# Antibody substitutions against a DUF2694 protein

The target is a DUF2694 domain-containing protein from Mycobacteriaceae: MAAQTYIEASRDAALVVEVDPWGAVIRVQLEREVTRSWDAGTLGERIVRLYRLAALRGRCDERERMNEDGADLAPSAAYPSRGEIDEYRRTIDF

The starting antibody Fv, with heavy (HC) and light (LC) chains each numbered sequentially: VH: EVQLVQSGAEVKKPGSSVKVSCKASGYTFTDSWIHWVRQAPGQGLEWIGYINPYNGETKYAQKFQGRVTLTSDKSTSTAYMELSSLRSEDTAVYYCARETLVLNKLAVWGQGTTVTVSS VL: DIQMTQSPSSLSASVGDRVTITCRASEHIKDYLSWYQQKPGKVPKLLIYNADDLQEGVPSRFSGSGSGTDFTLTISSLQPEDVATYYCQHLDEDTSTFGQGTRLEIK

The two are predicted to dock like this:
């Protein structure tokens, strides 16, 4: 099976972040419109926020897989539930 | 809407115990942790502990270790705080609060429960 | 336990002033720091989490900064409704501690 990756993007797809299952950044895709609309500090913050959302999805999937195997791992910041992912996503307003 | 609704005011004698309830709604109860915080009259906020309703795991502030017990009931989406061996210094408003784990925040608080300890 | 020390304990300022409140942790807590506002007779209200993230619905005149051990809450232009006591809080998976509070009044 091909390795799972996790992609998150800004509303207009002008900023895209892709993360592998181990939390490493595969790519950051940036359109010129973003540099005109966002200062450098804002851009940096938004890259980190999309990165974290993508990485949290990977941690959530890992928790689910381990629990299917009988681990019974409780929700935490490191292994969040799907509901917690939805809470984080609500903070993404760009 | 996420809500935490607490039980009503209590008047207790020294040496007794009190159990305060905190009923959660608007989210999956076992997905998040519930914290307890108190505030004596004219004083600051004081963290008591938390419970993870998924598995019952708890942590307590050192000051309360041995006197506080946090529990929860998944079937009623309700968390409980029991404080024993009450003294006049335990007179306070007791709050529950929901932690959003991925954001490290306590955005939703119960309305508070006044516990008065007097002889 | 981690200790959280706020400064000042109280202050008085005029409407329109820039107000700064600080919080110092007894050890490194990364950015695991929140700020709360509490008005008399009311429940605490979250303002800032993760040191500098503004909670939904909180006016933009509030901001937070800092990491490690030294943290700051800033009100860029004080308003009459900002009269309250402000608390910082460290929160991680093991424990939590509140600062002692800072009482803010209007001159």
């Amino acid at each position: 099976m091909a390795a799972q990756t996790y992609i998150e993007a800004s509303r207009d797809a002008a900023l895209v972040v892709e993360v592998d299952p181990w939390g490493a950044v595969i790519r950051v895709q940036l359109e010129r419109e973003v540099t005109r609309s966002w200062d450098a500090g804002t851009l940096g913050e938004r890259i980190v926020r999309l990165y974290r959302l993508a990485a949290l999805r990977g941690r959530c999937d890992e928790r689910e897989r381990m629990n299917e195997d009988g681990a019974d791992l409780a929700p935490s910041a490191a292994y969040p539930s799907r509901g917690e992912i939805d809470e984080y996503r609500r903070t993404i307003d760009f | 809407e996420v809500q935490l609704v607490q039980s009503g005011a209590e008047v207790k004698k020294p040496g007794s115990s009190v159990k305060v309830s905190c009923k959660a709604s608007g989210y999956t109860f076992t997905d998040s942790w519930i914290h307890w915080v108190r505030q004596a009259p004219g004083q600051g906020l004081e963290w008591i502990g938390y419970i993870n309703p998924y598995n019952g795991e708890t942590k307590y502030a050192q000051k309360f270790q041995g006197r506080v017990t946090l529990t929860s009931d998944k079937s009623t989406s309700t968390a409980y705080m029991e404080l024993s061996s009450l003294r006049s210094e335990d007179t306070a408003v007791y709050y529950c609060a929901r932690e959003t784990l991925v954001l490290n925040k306590l955005a939703v608080w119960g309305q508070g429960t006044t516990v008065t300890v007097s002889s | 336990d981690i200790q959280m020390t706020q400064s000042p304990s109280s202050l008085s300022a005029s409407v329109g002033d820039r107000v700064t409140i600080t919080c110092r942790a007894s050890e490194h807590i990364k950015d695991y720091l929140s700020w709360y506002q509490q008005k008399p007779g009311k429940v605490p209200k979250l303002l800032i989490y993760n040191a500098d993230d503004l909670q939904e619905g909180v006016p933009s005149r509030f901001s937070g900064s800092g990491s490690g051990t030294d943290f700051t809450l800033t009100i860029s232009s004080l308003q009459p409704e900002d009269v309250a006591t402000y608390y910082c809080q460290h929160l991680d998976e093991d424990t939590s501690t509140f600062g002692q509070g800072t009482r803010l009044e209007i001159k």

All structures and outcomes here are computed predictions, untested by experiment.

## Trial 1

Problem: What does HC D31P + Y54F do to the starting design, the first parent?

Solution: Predicted affinity decreases sharply, so the parent stays. HC D31 in CDR-H1 hydrogen-bonds to target S81, while HC Y54 in CDR-H2 hydrogen-bonds to target D72 and rests against A74 and P75. Neither new side chain can make those bonds, and the variant cannot be reliably placed. Either substitution could be responsible.

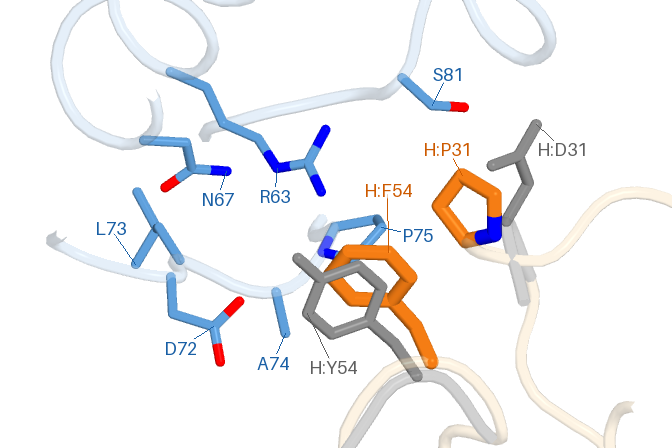
HC D31P + Y54F overlaid on the parent's pose near target D72 and S81, with old side chains gray, new ones orange and target residues blue. Each close-up shows one of several predicted models, with close polar atoms joined by dashes; the text follows the consensus of the predictions, so the two can differ.

## Trial 2

Problem: How does HC N55D + LC Y32D fare?

Solution: Predicted affinity holds level, and neither is kept. HC D55 settles against target A74, which the asparagine only grazed, while LC position 32 makes no lasting contact either way. Both positions seem peripheral.

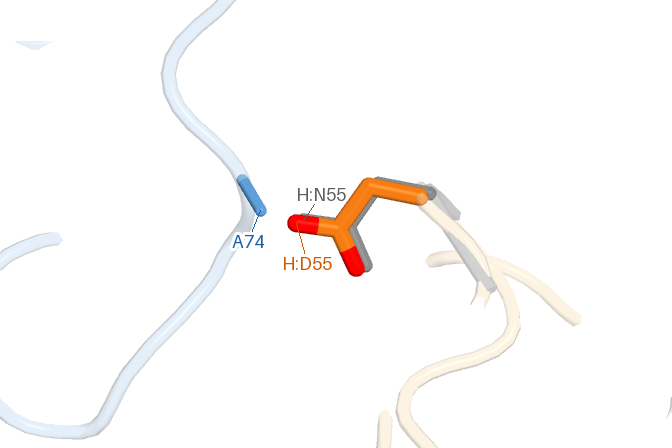
HC N55D beside target A74.

## Trial 3

Problem: What follows from HC V102D in CDR-H3?

Solution: It is predicted to diminish binding severely and is dropped. The valine nestles among target L56, P80, E84 and Y88, its backbone hydrogen-bonding to R52 and E84. Aspartate yields no dependable pose, probably because it puts negative charge in a largely nonpolar pocket beside E84.

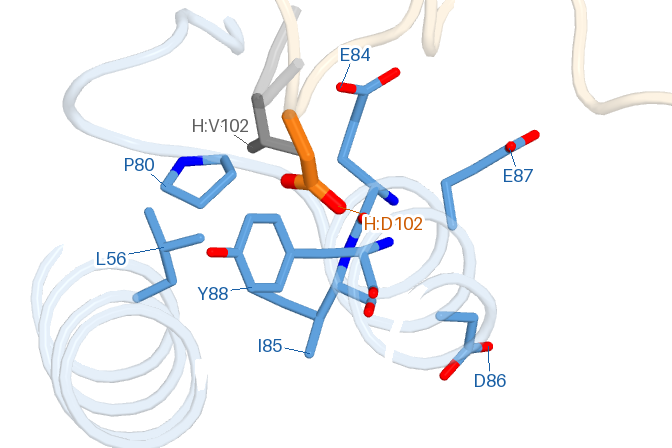
HC V102D overlaid on the parent's pose among target L56, P80, E84 and Y88.

## Trial 4

Problem: What is the effect of HC T100H, also in CDR-H3?

Solution: Predicted affinity barely moves, leaving the parent in place. Threonine lies against target E87; histidine adds a hydrogen bond there and reaches E84. Losses elsewhere may offset this: HC W33's bond to the target P75 backbone and HC L103's contact with target T91.

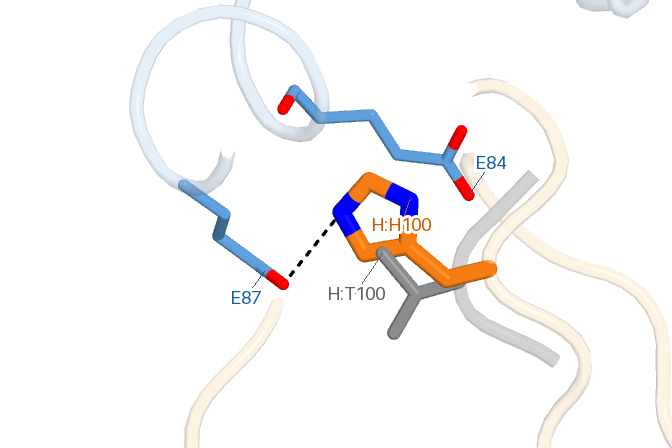
HC T100H with target E84 and E87.

## Trial 5

Problem: How does HC W33Q + T100R compare with the parent?

Solution: Predicted affinity decreases steeply, and the pair is discarded. HC R100 forms salt bridges with target E84 and E87, but HC Q33 gives up tryptophan's contacts with target P75 and S76. HC L101 and L103 also lose packing on target E84 and T91, respectively. Charge pairing alone appears insufficient.

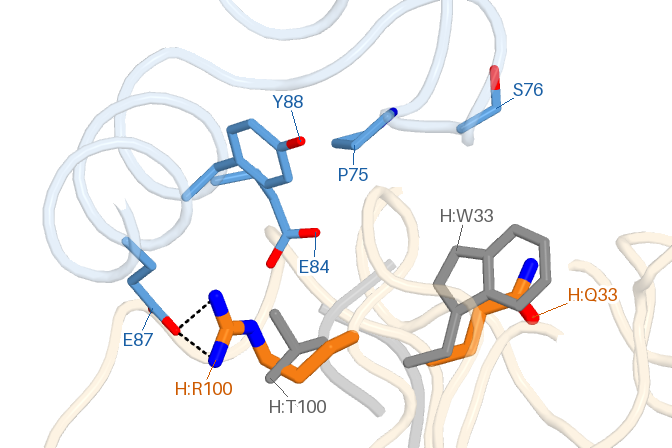
HC W33Q + T100R near target P75, S76, E84 and E87.

## Trial 6

Problem: What happens with HC Y54R alone?

Solution: This substitution is predicted to diminish binding greatly and is set aside. Arginine might in principle pair with target D72, yet the model finds no convincing placement. The target's D72–P75 loop seems to favor tyrosine's flat ring and hydroxyl.

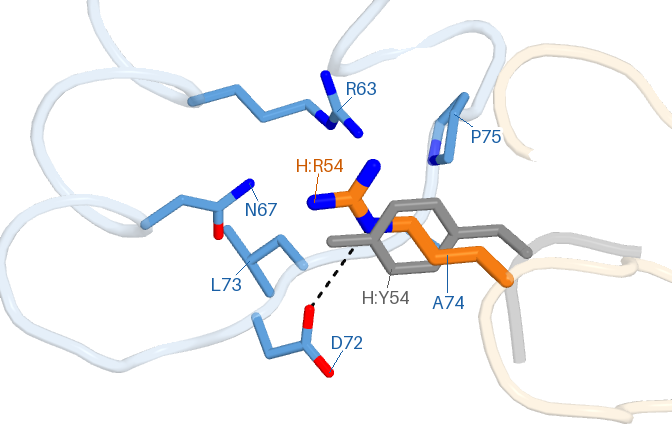
HC Y54R near target D72, A74 and P75.

## Trial 7

Problem: What does HC T100I do?

Solution: Predicted affinity increases, making this the new parent. Like threonine, isoleucine lies against target E87, and its larger nonpolar surface may suit the glutamate's carbon stem. The contacts do not explain the gain, however: HC R98 loses its salt bridge to target E84, and HC W33 its bond to target P75.

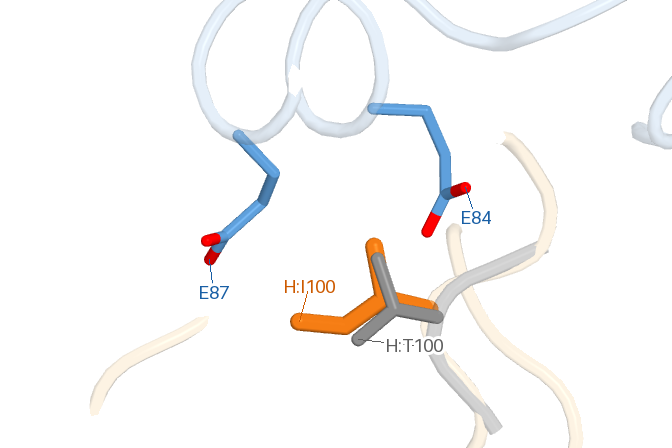
HC T100I with target E84 and E87.

## Trial 8

Problem: How does HC D31T + Y54M fare?

Solution: Predicted affinity decreases markedly, so the parent remains. The variant has no trustworthy pose. Methionine lacks the hydroxyl that bonds to target D72 and the ring covering L73–P75, although altering HC D31's bond to target S81 may also matter.

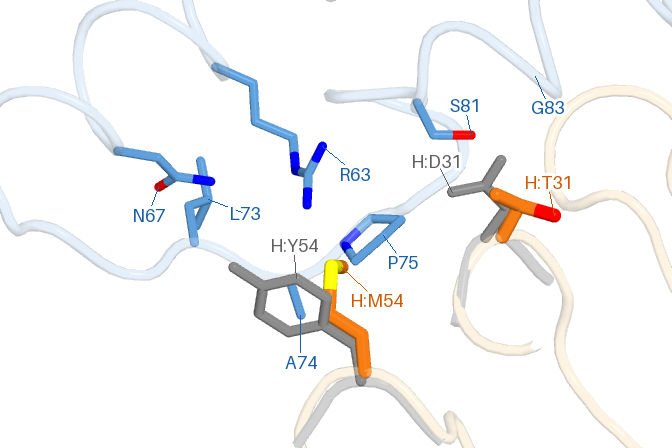
HC D31T + Y54M overlaid on the parent's pose near target A74, P75 and S81.

## Trial 9

Problem: What comes of HC E99M + L103F in CDR-H3?

Solution: The pair is predicted to boost binding and is carried forward. HC F103 keeps leucine's contacts with target Y88 and T91 and extends along the helix to E87. HC position 99 only brushes target E84 before and after, but methionine may relieve charge repulsion. HC W33 also regains its bond to target P75. Neither substitution can be credited separately.

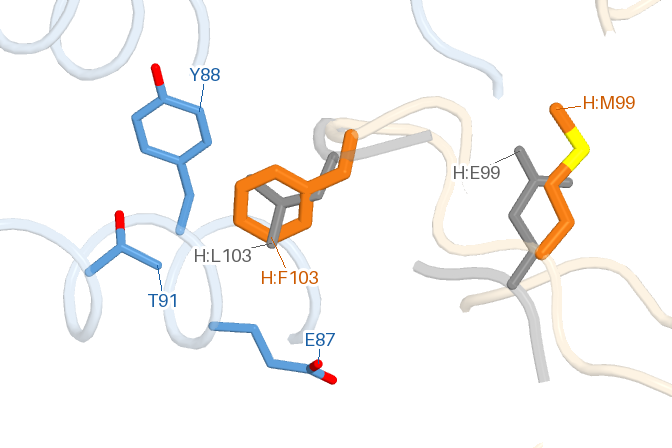
HC E99M + L103F near target E87, Y88 and T91.

## Trial 10

Problem: What is the result of HC R98T + I100Y?

Solution: A large decrease in predicted affinity rules this pair out. HC T98 cannot replace arginine's salt bridge to target E87, and HC position 100 shifts its packing from target E84 to E87. HC S32 loses its hydrogen bond to target E84, suggesting a wider disturbance along this acidic helix.

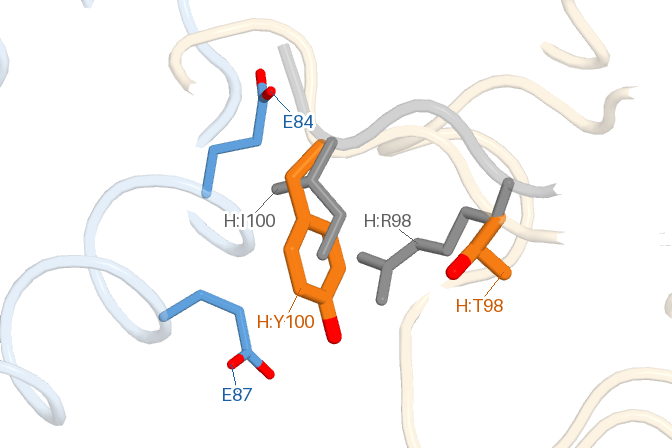
HC R98T + I100Y with target E84 and E87.

## Trial 11

Problem: How does HC L101I + F103H compare?

Solution: Predicted affinity is essentially unchanged, and the parent stands. HC I101 keeps leucine's contacts with target P75, S76 and E84 and adds A77. HC H103 retains target Y88 but lets go of E87 and T91. Gain and loss may cancel.

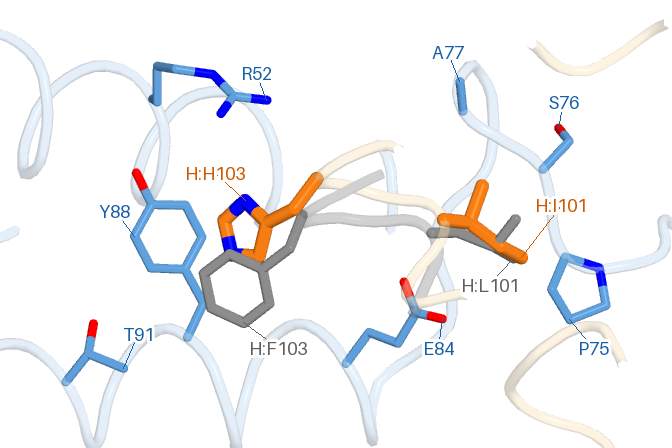
HC L101I + F103H near target P75, A77, Y88 and T91.

## Trial 12

Problem: What does HC R98W + F103K do?

Solution: It is predicted to diminish binding substantially and is not kept. HC W98 touches target E87 without a salt bridge, while HC K103 keeps target Y88 and T91 but loses E87. As in trial 10, removing the arginine is a plausible but unisolated cause.

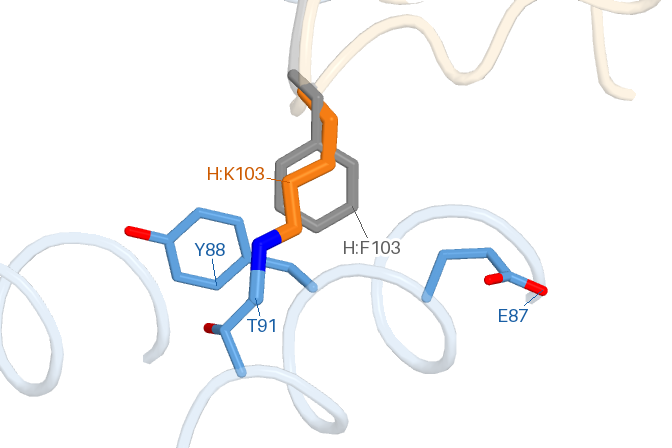
HC F103K beside target E87, Y88 and T91.

## Trial 13

Problem: What follows from HC W33Y + Y54D?

Solution: Predicted affinity decreases heavily, so the parent is retained. HC Y33 only skims target P75 and S76, losing tryptophan's hydrogen bond. HC D54 still meets target A74 and P75 but loses L73 and D72, whose negative charge may repel it.

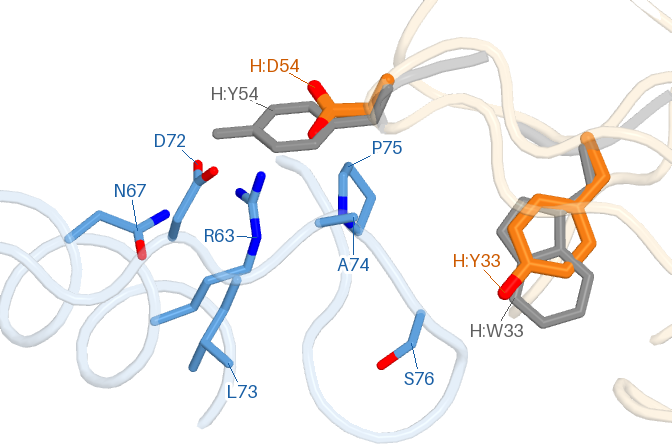
HC W33Y + Y54D along target D72–S76.

## Trial 14

Problem: How does HC W33G + L101F fare?

Solution: Predicted affinity increases, and this variant becomes the parent. HC G33 gives up tryptophan's contacts with target P75 and S76, while HC F101 keeps leucine's packing on both and on E84. LC E93 shifts its packing from target A77 to S76. Removing one ring may make room for another, though neither substitution is tested alone.

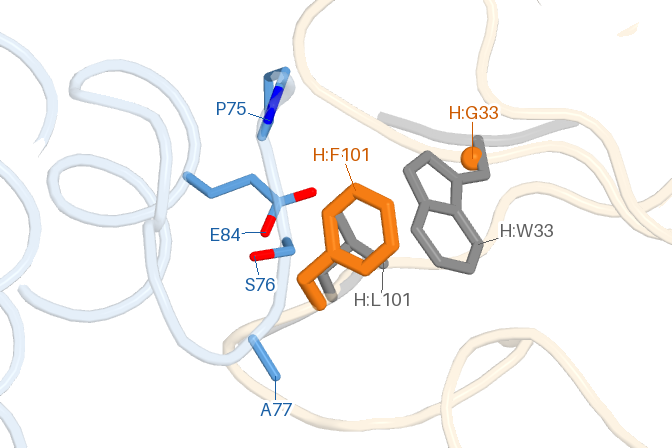
HC W33G + L101F near target P75, S76 and E84.

## Trial 15

Problem: What is the effect of HC F101W + F103W?

Solution: The pair is predicted to diminish binding and is dropped. HC W101 adds target A77, but HC W103 loses target E87. HC Y54 loses packing on target D72 and L73, and HC V102 on target Y88, suggesting that the two larger rings displace other contacts.

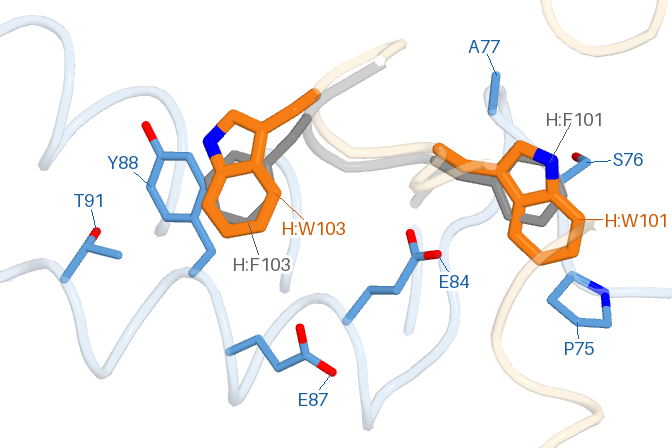
HC F101W + F103W near target P75, A77, E87 and Y88.

## Trial 16

Problem: What happens with HC D31E + F101Y?

Solution: Predicted affinity stays about level, and neither is adopted. HC E31 still touches target S81 and adds a hydrogen bond to the G83 backbone. HC Y101 reproduces phenylalanine's contacts, while HC V102 loses target P80. Both conservative substitutions appear tolerated.

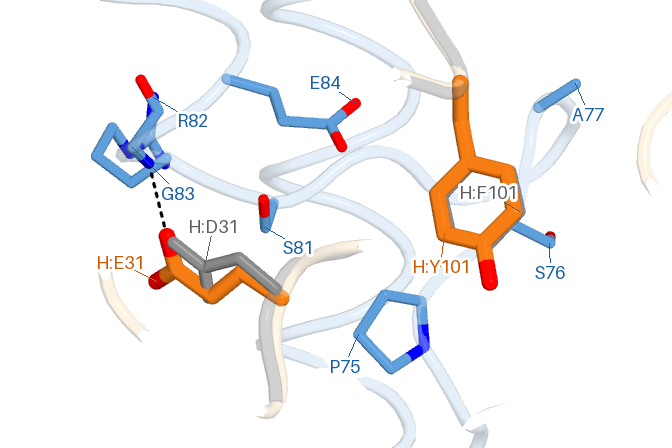
HC D31E + F101Y near target P75, S81, G83 and E84.

## What the target favors

The best design, from trial 14, carries HC W33G + E99M + T100I + L101F + L103F, with a confidently modelled interface and a large increase in predicted affinity over the start: VH: EVQLVQSGAEVKKPGSSVKVSCKASGYTFTDSGIHWVRQAPGQGLEWIGYINPYNGETKYAQKFQGRVTLTSDKSTSTAYMELSSLRSEDTAVYYCARMIFVFNKLAVWGQGTTVTVSS VL: DIQMTQSPSSLSASVGDRVTITCRASEHIKDYLSWYQQKPGKVPKLLIYNADDLQEGVPSRFSGSGSGTDFTLTISSLQPEDVATYYCQHLDEDTSTFGQGTRLEIK

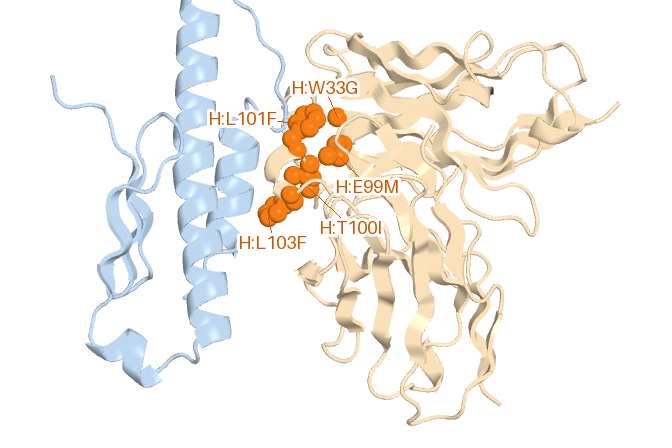
The final complex, with the target pale blue, the binder pale orange and substituted side chains as orange spheres.

The predictions favor a largely nonpolar CDR-H3: isoleucine at HC 100 against target E84, phenylalanine or tyrosine at HC 101 against P75 and S76, valine at HC 102 among L56, P80 and Y88, and phenylalanine at HC 103 along E87, Y88 and T91. The backbones of HC 101 and 102 hydrogen-bond to target E84.

Around this core, they favor HC Y54 on the target's D72–P75 loop, HC R98 paired with target E87, and HC S32 bonded to target E84. HC 33 can shrink to glycine, at least alongside HC F101.

They disfavor aspartate at HC 102 and tryptophans at both HC 101 and 103. Every variant replacing HC Y54 or R98 shows a large predicted loss, though only HC Y54R is tested alone.